Side-chain changes in a nanobody designed against dynein light chain roadblock

The surface that the nanobody covered on Caenorhabditis dynein light chain roadblock comprised an N-terminal helix, the face of a neighbouring sheet and the loops around it. All structures and binding changes described here were predicted by computation, and none was observed experimentally.

Target sequence: MSDFEETIRRLQSEKGVVGIIVVDSAGRVIHSTIDSDATQSHTAFLQQLCEKTKTSIRELDSSNDLTFLRLRTKKNEIMIAPDKDHVIMVIKDLS

Starting nanobody, 113 residues: DVQLVESGGGLVQPGGSLRLSCAASESFWQWFSIAWYRQGPGEQRELVAVIIIAFIWSYADSVKGRFTISRDNAKNMVYLLMSNLRPEDTAVYYCNRIFRSPWGQGTQVTVSS

Predicted starting complex, target first:
Amino acid sequence: MSDFEETIRRLQSEKGVVGIIVVDSAGRVIHSTIDSDATQSHTAFLQQLCEKTKTSIRELDSSNDLTFLRLRTKKNEIMIAPDKDHVIMVIKDLS
Amino acid sequence: DVQLVESGGGLVQPGGSLRLSCAASESFWQWFSIAWYRQGPGEQRELVAVIIIAFIWSYADSVKGRFTISRDNAKNMVYLLMSNLRPEDTAVYYCNRIFRSPWGQGTQVTVSS
Repeated sequence: MSDFEETIRRLQSEKGVVGIIVVDSAGRVIHSTIDSDATQSHTAFLQQLCEKTKTSIRELDSSNDLTFLRLRTKKNEIMIAPDKDHVIMVIKDLS
Repeated sequence: DVQLVESGGGLVQPGGSLRLSCAASESFWQWFSIAWYRQGPGEQRELVAVIIIAFIWSYADSVKGRFTISRDNAKNMVYLLMSNLRPEDTAVYYCNRIFRSPWGQGTQVTVSS
């Protein structure tokens, strides 16, 4: 098991974590801890949201950058962390 | 790519404390997910702690309640505060991005009476 996979497994084991999705710079899923249908639907919408948010932040202040996006919904929280060549998405239930 | 340098290791008695530092060479480090790993004599490298930005972190079971990972974005630093150290914590400690970068030289922590 690679260091990356071990780290994701560790994060997945934290209280309330429902799923973790990692995509590369081309938007391809590198790793997911949830089923393929849920992975596809979350990835398709959340990547576009992340990119639009990045653009909006830079339009507001060109010297600024988005580092973290946290969405709280009726059912869960979705945290989106861009990381140079990758995007990490963490889905947590409400606790 | 980002260069990461570990420091802060040393010799300490059981029950003691140390703070390890992970320094980044580039200003956009605050975007990176960083983990601490350790490798004891004759052992495989193992995850100790991980932080994603400032809000998501996790620890290996063997260090929960004793180690704290944190980051200082203004200084581009990630720290590992180790408390109540035990001889089994003796290892070379490394920090790295979770998306793989070249390993640094690490910093030696030795817990011995």

Residues were numbered sequentially along each chain, without an antibody numbering scheme. Every change was made in the binder, and each mutant was built on and compared with the running best, initially the starting design.

The change p.Ser58Asp replaced a CDR2 serine that lay against target Arg10, Leu11 and Glu14, hydrogen bonding to the Arg10 backbone and to Glu14. As a result, much of the predicted affinity was lost. No reliable pose emerged, perhaps because the larger, negatively charged side chain fitted poorly beside the target's glutamate.

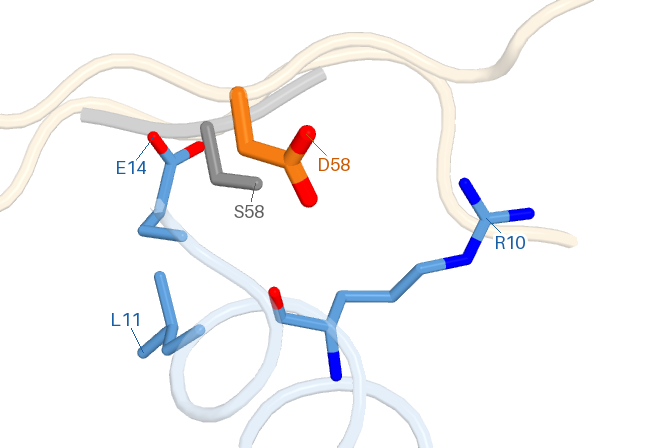
p.Ser58Asp near target Arg10, Leu11 and Glu14, with the old side chain gray, the new one orange and target residues blue. The close-ups each come from a single predicted structure, whose polar contacts are dashed; a bond that most other predictions lack is treated as absent in the text.

In p.Ile52Leu + p.Phe55Glu + p.Phe99Asn, the original CDR2 residues had touched target Leu11 and Ile88 (Ile52) and Phe68 (Phe55), while Phe99 in CDR3 had contacted target Phe4, Val22, Asp83, His86 and Ile88. The mutant was predicted to associate far less readily. It could not be placed with confidence, and although hydrophobic packing was plausibly lost, no single change could be blamed.

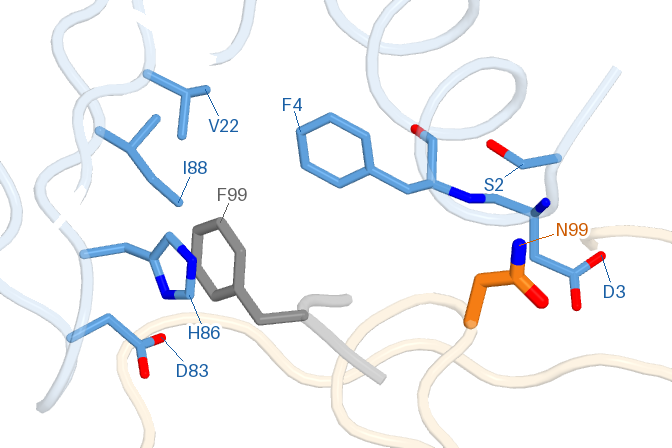
p.Phe99Asn, laid onto the earlier design's pose, near target Phe4, Val22, His86 and Ile88.

The CDR1 change p.Trp31Ile removed a tryptophan that only grazed target Asp83. It was expected to leave the complex about as stable as before. Isoleucine grazed the same residue, suggesting that the large ring had contributed little.

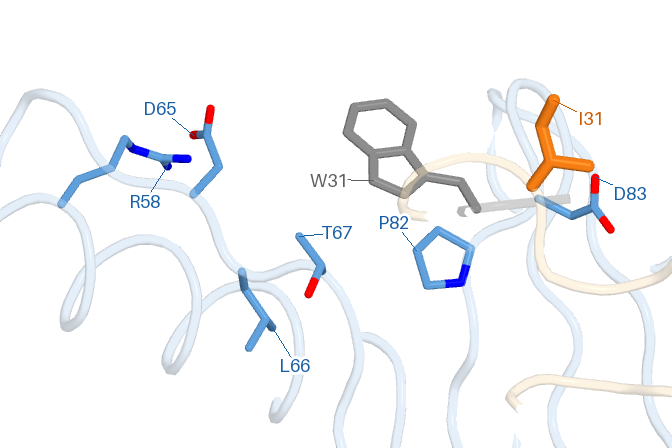
p.Trp31Ile near target Thr67, Pro82 and Asp83.

In CDR3, p.Ile98Met altered a residue resting on target Thr7. Predicted affinity fell. Methionine reached target Phe4 and Ile8 as well, but the binder lost the backbone hydrogen bond from Ser33 to target Asp83 and the salt bridge from Arg45 to target Asp3. The longer side chain may have shifted the binder at the expense of these polar contacts.

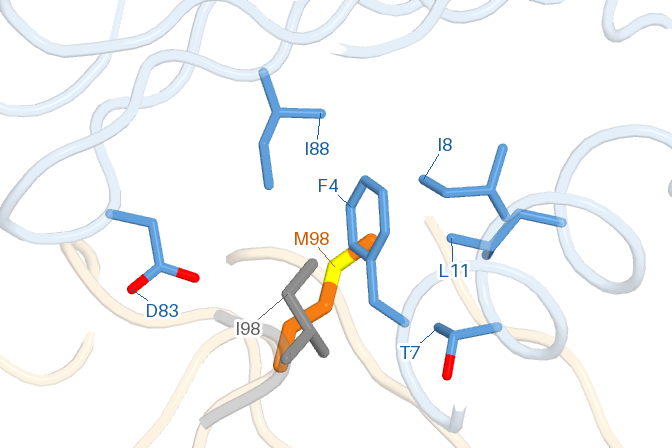
p.Ile98Met near target Phe4, Thr7 and Ile8.

The mutant p.Phe28Tyr + p.Ile53Leu + p.Tyr59Arg replaced Phe28, which had no stable contact, Ile53, which lay on target Phe68, and Tyr59, whose backbone bonded to target Arg10. In the model it associated about as readily as the running best. Leu53 added contacts with target Met79, Ala81 and Val90, while Tyr28 and Arg59 only brushed the surface. Lost polar contacts, including the salt bridge to target Asp3, may have offset the extra packing.

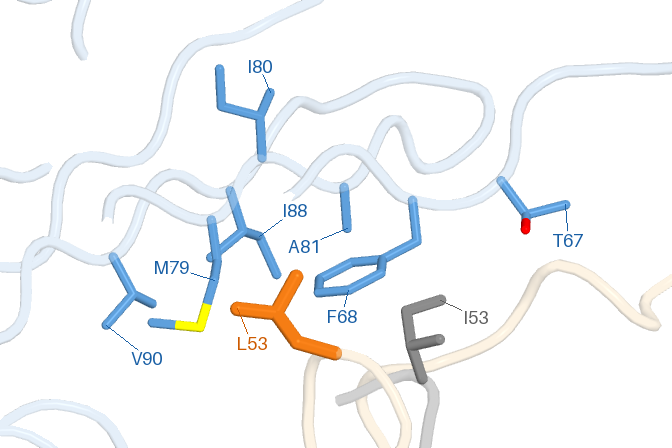
p.Ile53Leu near target Phe68, Met79, Ala81 and Val90.

With p.Phe32Thr + p.Phe55Arg + p.Ser58Asn, the binder exchanged the rings lying on target Asp83 and Phe68, respectively, and the serine bonded to target Arg10 and Glu14. The combination was expected to weaken the complex greatly, and it gave no dependable pose. Enlarging position 58 was again a possible cause, though it was not isolated here.

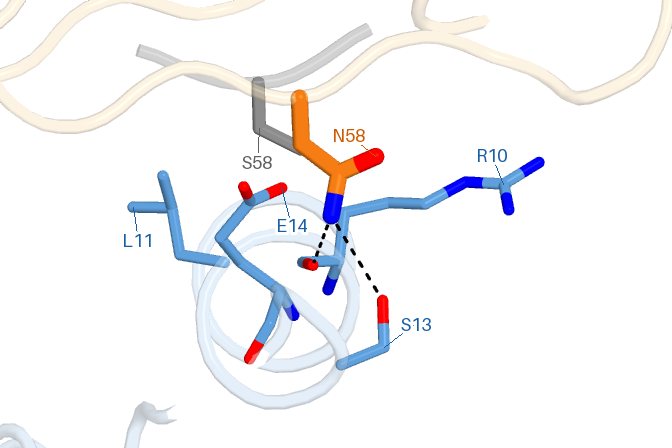
p.Ser58Asn near target Arg10, Leu11 and Glu14.

The change p.Phe32Tyr added a hydroxyl to the CDR1 ring that lay on target Asp83. Computed affinity was essentially neither gained nor lost. Tyrosine made only glancing contact with Asp83, so close packing of this ring seemed dispensable.

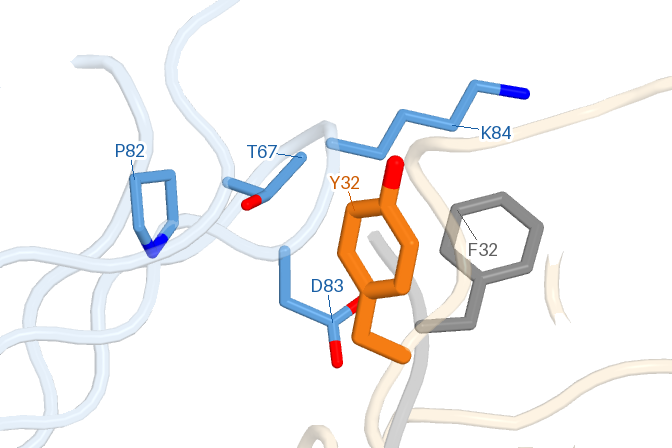
p.Phe32Tyr near target Asp83 and Lys84.

The change p.Phe99Ser removed the CDR3 ring seated among target Phe4, Val22, Asp83, His86 and Ile88. This mutant was predicted to associate far less readily, and no convincing pose was found. Like asparagine before it, serine was probably too small and polar to fill this largely hydrophobic pocket.

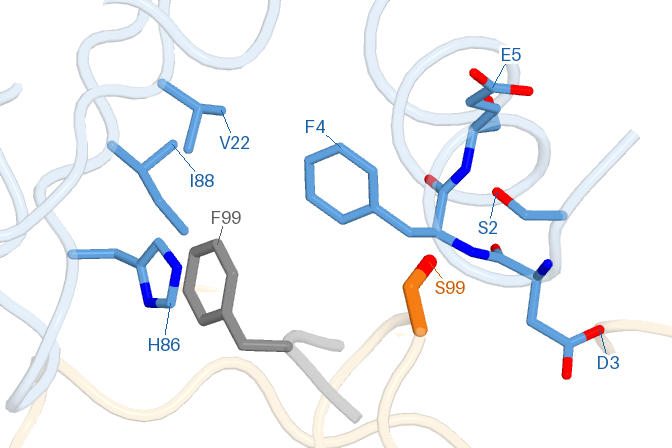
p.Phe99Ser, laid onto the earlier design's pose, near target Phe4, Val22, His86 and Ile88.

Made alone, p.Phe55Glu replaced the CDR2 ring that touched target Phe68. It was expected to strengthen the complex, and the mutant became the running best. Glutamate kept the Phe68 contact and formed a salt bridge with target Arg70, the likely source of the gain. The earlier loss with p.Ile52Leu + p.Phe55Glu + p.Phe99Asn therefore probably arose from the accompanying changes.

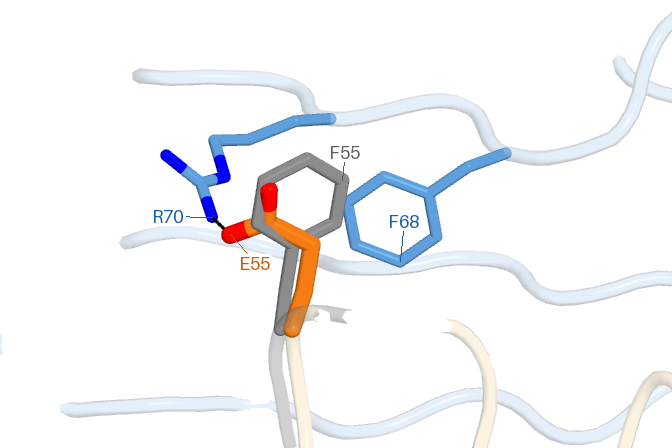
p.Phe55Glu near target Phe68 and Arg70.

Nearby, p.Ile53Asn put an amide in place of another side chain resting on target Phe68. Predicted affinity rose, and this change was also carried forward. Asparagine stayed against Phe68 and hydrogen bonded to the backbone of target Thr67, while binder Ile56 gained contact with Phe68. A polar group apparently suited this spot, where the target's loop offered an accessible backbone.

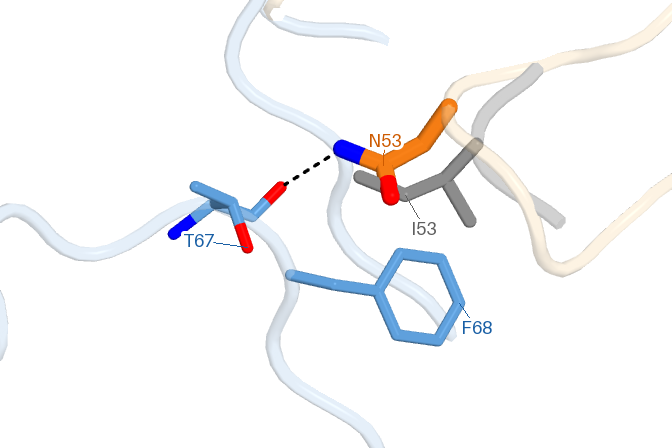
p.Ile53Asn near target Thr67 and Phe68.

The CDR2 change p.Val50Thr introduced a hydroxyl where valine had touched target Thr7 and Leu11. The mutant was modelled as associating less readily. Threonine kept only the Thr7 contact, and the bonds from binder Tyr37 to target Thr7 and from binder Arg45 to target Asp3 disappeared. Since the two side chains are similar in shape, polarity beside Leu11 was the likely problem.

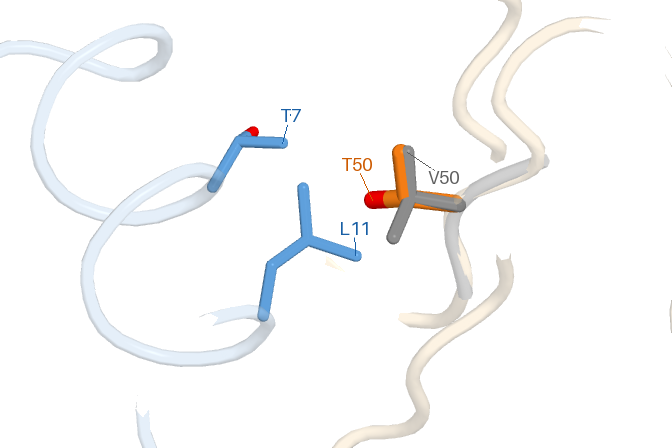
p.Val50Thr near target Thr7 and Leu11.

In p.Trp31Thr + p.Ile52Tyr + p.Arg100His, Ile52 had been wedged against target Leu11 and Ile88, whereas Trp31 and Arg100 had only skimmed the target. The changes were expected to weaken the complex severely. Tyr52 lay on target Phe68 instead, the other new residues made little or no contact, and binder Ser33 lost its hydrogen bonds to target Asp83. The tyrosine may have been too bulky, although its effect was not separated from the others.

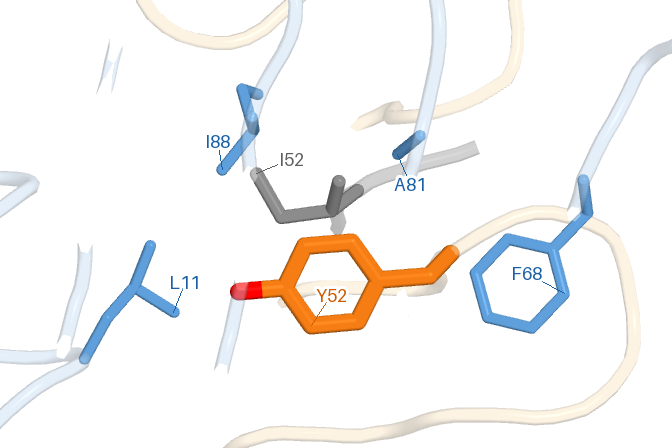
p.Ile52Tyr near target Leu11, Phe68 and Ile88.

The change p.Ser58Leu replaced the serine that, in the running best, hydrogen bonded to target Glu14. Predicted affinity dropped sharply. Leucine met target Arg10 and Leu11 but could not make that bond, and binder Val50 and Arg45 lost hold of target Leu11 and Asp3. Together with the aspartate and asparagine mutants, this suggested a tight site suited to a small hydroxyl side chain.

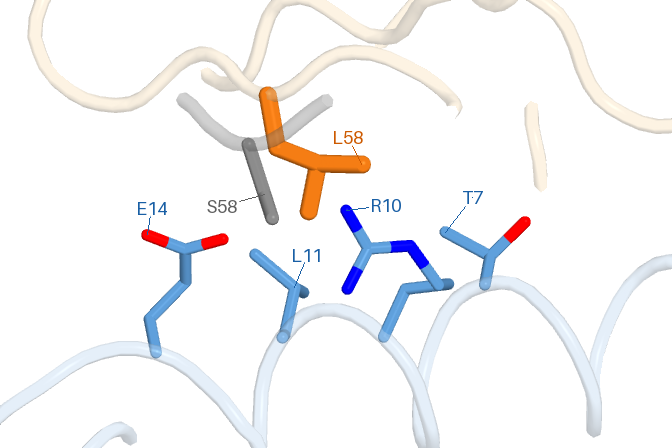
p.Ser58Leu near target Arg10, Leu11 and Glu14.

In CDR2, p.Ile56Gln altered a residue lying across target Phe68, Met79 and Val90. The mutant was predicted to associate less readily. Glutamine gained a hydrogen bond to target Lys92 but retained only Met79 of the former partners. The new bond apparently did not repay the hydrophobic packing it cost.

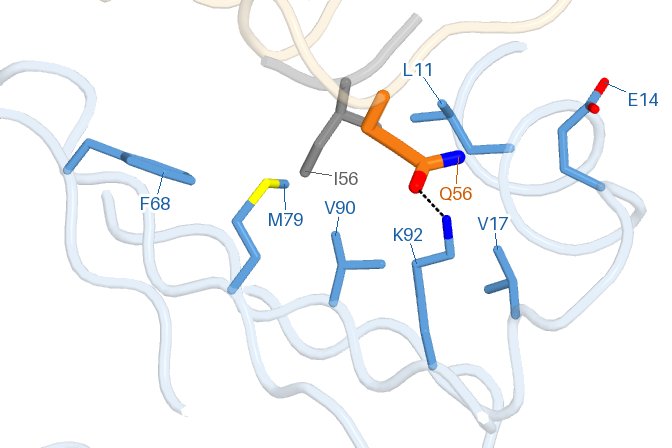
p.Ile56Gln near target Phe68, Met79, Val90 and Lys92.

The mutant p.Phe32Gln + p.Asn53Glu + p.Phe99Tyr replaced Phe32, then against target Asp83 and Lys84, Asn53, bonded to the target's Thr67 backbone, and Phe99, in the pocket beside target Phe4. It was expected to strengthen the complex and became the running best. Gln32 touched target Thr67 and bonded through its backbone to Asp83. Glu53 lay against target Thr67 and Phe68 without the former hydrogen bond, and Tyr99 kept the pocket contacts except Ile88. Closer engagement of the target's loops may have helped, but no change could be credited individually.

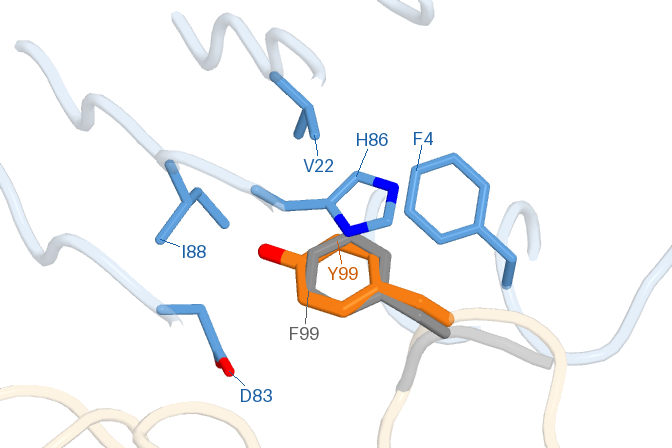
p.Phe99Tyr near target Phe4, Val22, Asp83, His86 and Ile88.

The change p.Glu53Met removed the charge from the side chain touching target Thr67 and Phe68. Some computed affinity was lost. Methionine exchanged Thr67 for target Ala81, and despite new hydrogen bonds elsewhere, binder Ile56 left target Phe68 and binder Arg97 lost its salt bridge to target Asp83. This again suggested that position 53 was best filled by a polar residue facing Thr67.

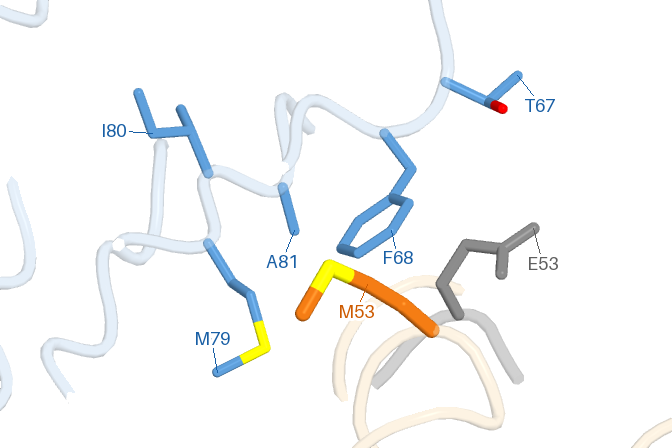
p.Glu53Met near target Thr67, Phe68 and Ala81.

The CDR2 change p.Tyr59Asp affected a residue that by then only brushed target Arg10 and Glu14. The mutant was predicted to associate far less readily. Asp59 bonded through its backbone to Arg10, yet distant CDR1 contacts with target Thr67, Asp83 and Lys84 were lost. The local contacts did not explain so large an effect.

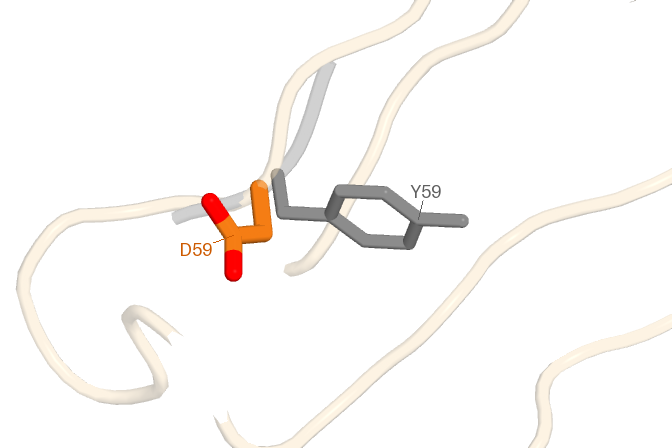
p.Tyr59Asp, with no target residue close enough to be drawn.

In p.Gln30Gly + p.Gln32His + p.Glu53Met, Gln30 had shared a backbone hydrogen bond with target Lys84, Gln32 had touched target Thr67 and Asp83, and Glu53 had touched target Thr67 and Phe68. The combination was expected to weaken the complex. Gly30 lost its bond, His32 bonded to the backbone of target Pro82, Met53 kept only Phe68, and binder Tyr99 withdrew from target Val22 and Asp83. Methionine had been unfavorable alone and could have accounted for some or all of the decline.

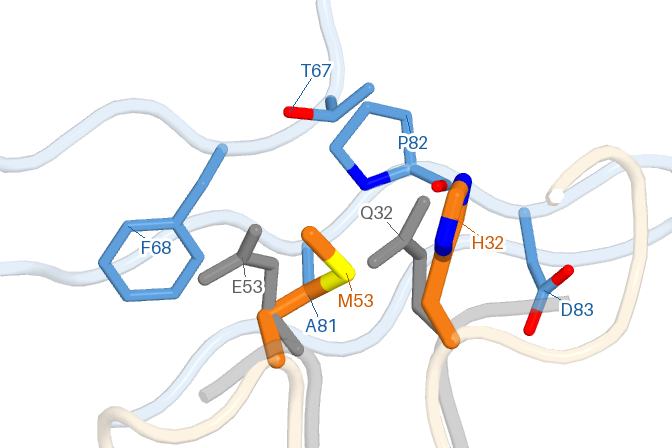
p.Gln32His + p.Glu53Met near target Thr67, Phe68, Pro82 and Asp83.

On its own, p.Gln32His replaced the glutamine that touched target Thr67 and bonded through its backbone to Asp83. Predicted affinity stayed about the same, and the change was not retained. Histidine kept only the Thr67 contact, indicating a tolerant position and making it an unlikely cause of the preceding loss.

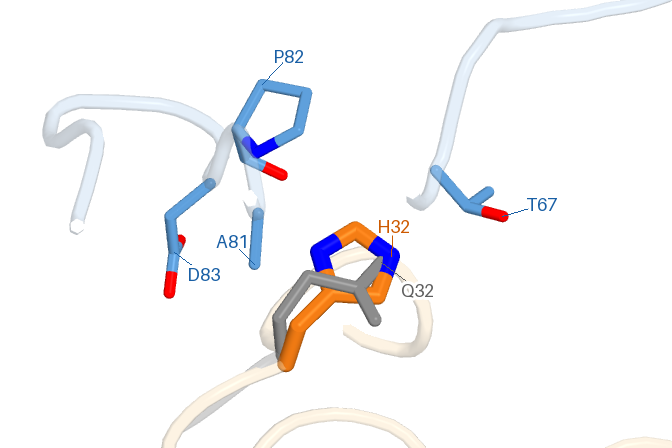
p.Gln32His near target Thr67 and Asp83.

The best design overall differed from the start by p.Phe32Gln + p.Ile53Glu + p.Phe55Glu + p.Phe99Tyr. It was predicted to bind far better than the starting nanobody, with a confidently modelled interface.

Final sequence: DVQLVESGGGLVQPGGSLRLSCAASESFWQWQSIAWYRQGPGEQRELVAVIIEAEIWSYADSVKGRFTISRDNAKNMVYLLMSNLRPEDTAVYYCNRIYRSPWGQGTQVTVSS

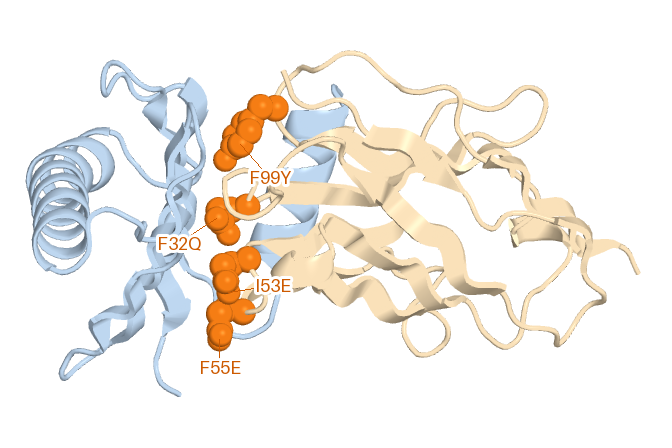
The whole final complex, with the target pale blue, the binder pale orange and the side chains that differ from the start as orange spheres.

Taken together, the predictions favored a hydrophobic centre with polar edges. Binder position 99 called for an aromatic ring in the pocket by target Phe4, Val22 and His86. Branched aliphatic residues were favored at binder positions 50, 52 and 98, against the target helix at Thr7 and Leu11, and at 56, over target Phe68, Met79 and Val90. At the edges, the model preferred serine at binder position 58 beside target Glu14, glutamate at 55 opposite target Arg70, and asparagine or glutamate at 53 beside target Thr67. Binder positions 31 and 32 were more forgiving.

The predictions argued against small polar residues at binder position 99, polar replacements at 50 or 56, anything larger than serine at 58, methionine at 53 or 98, and aspartate at 59. They also favored preserving the binder's framework salt bridge to target Asp3 and its CDR1 and CDR3 bonds to target Asp83, since extra local packing did not improve the design when these were lost.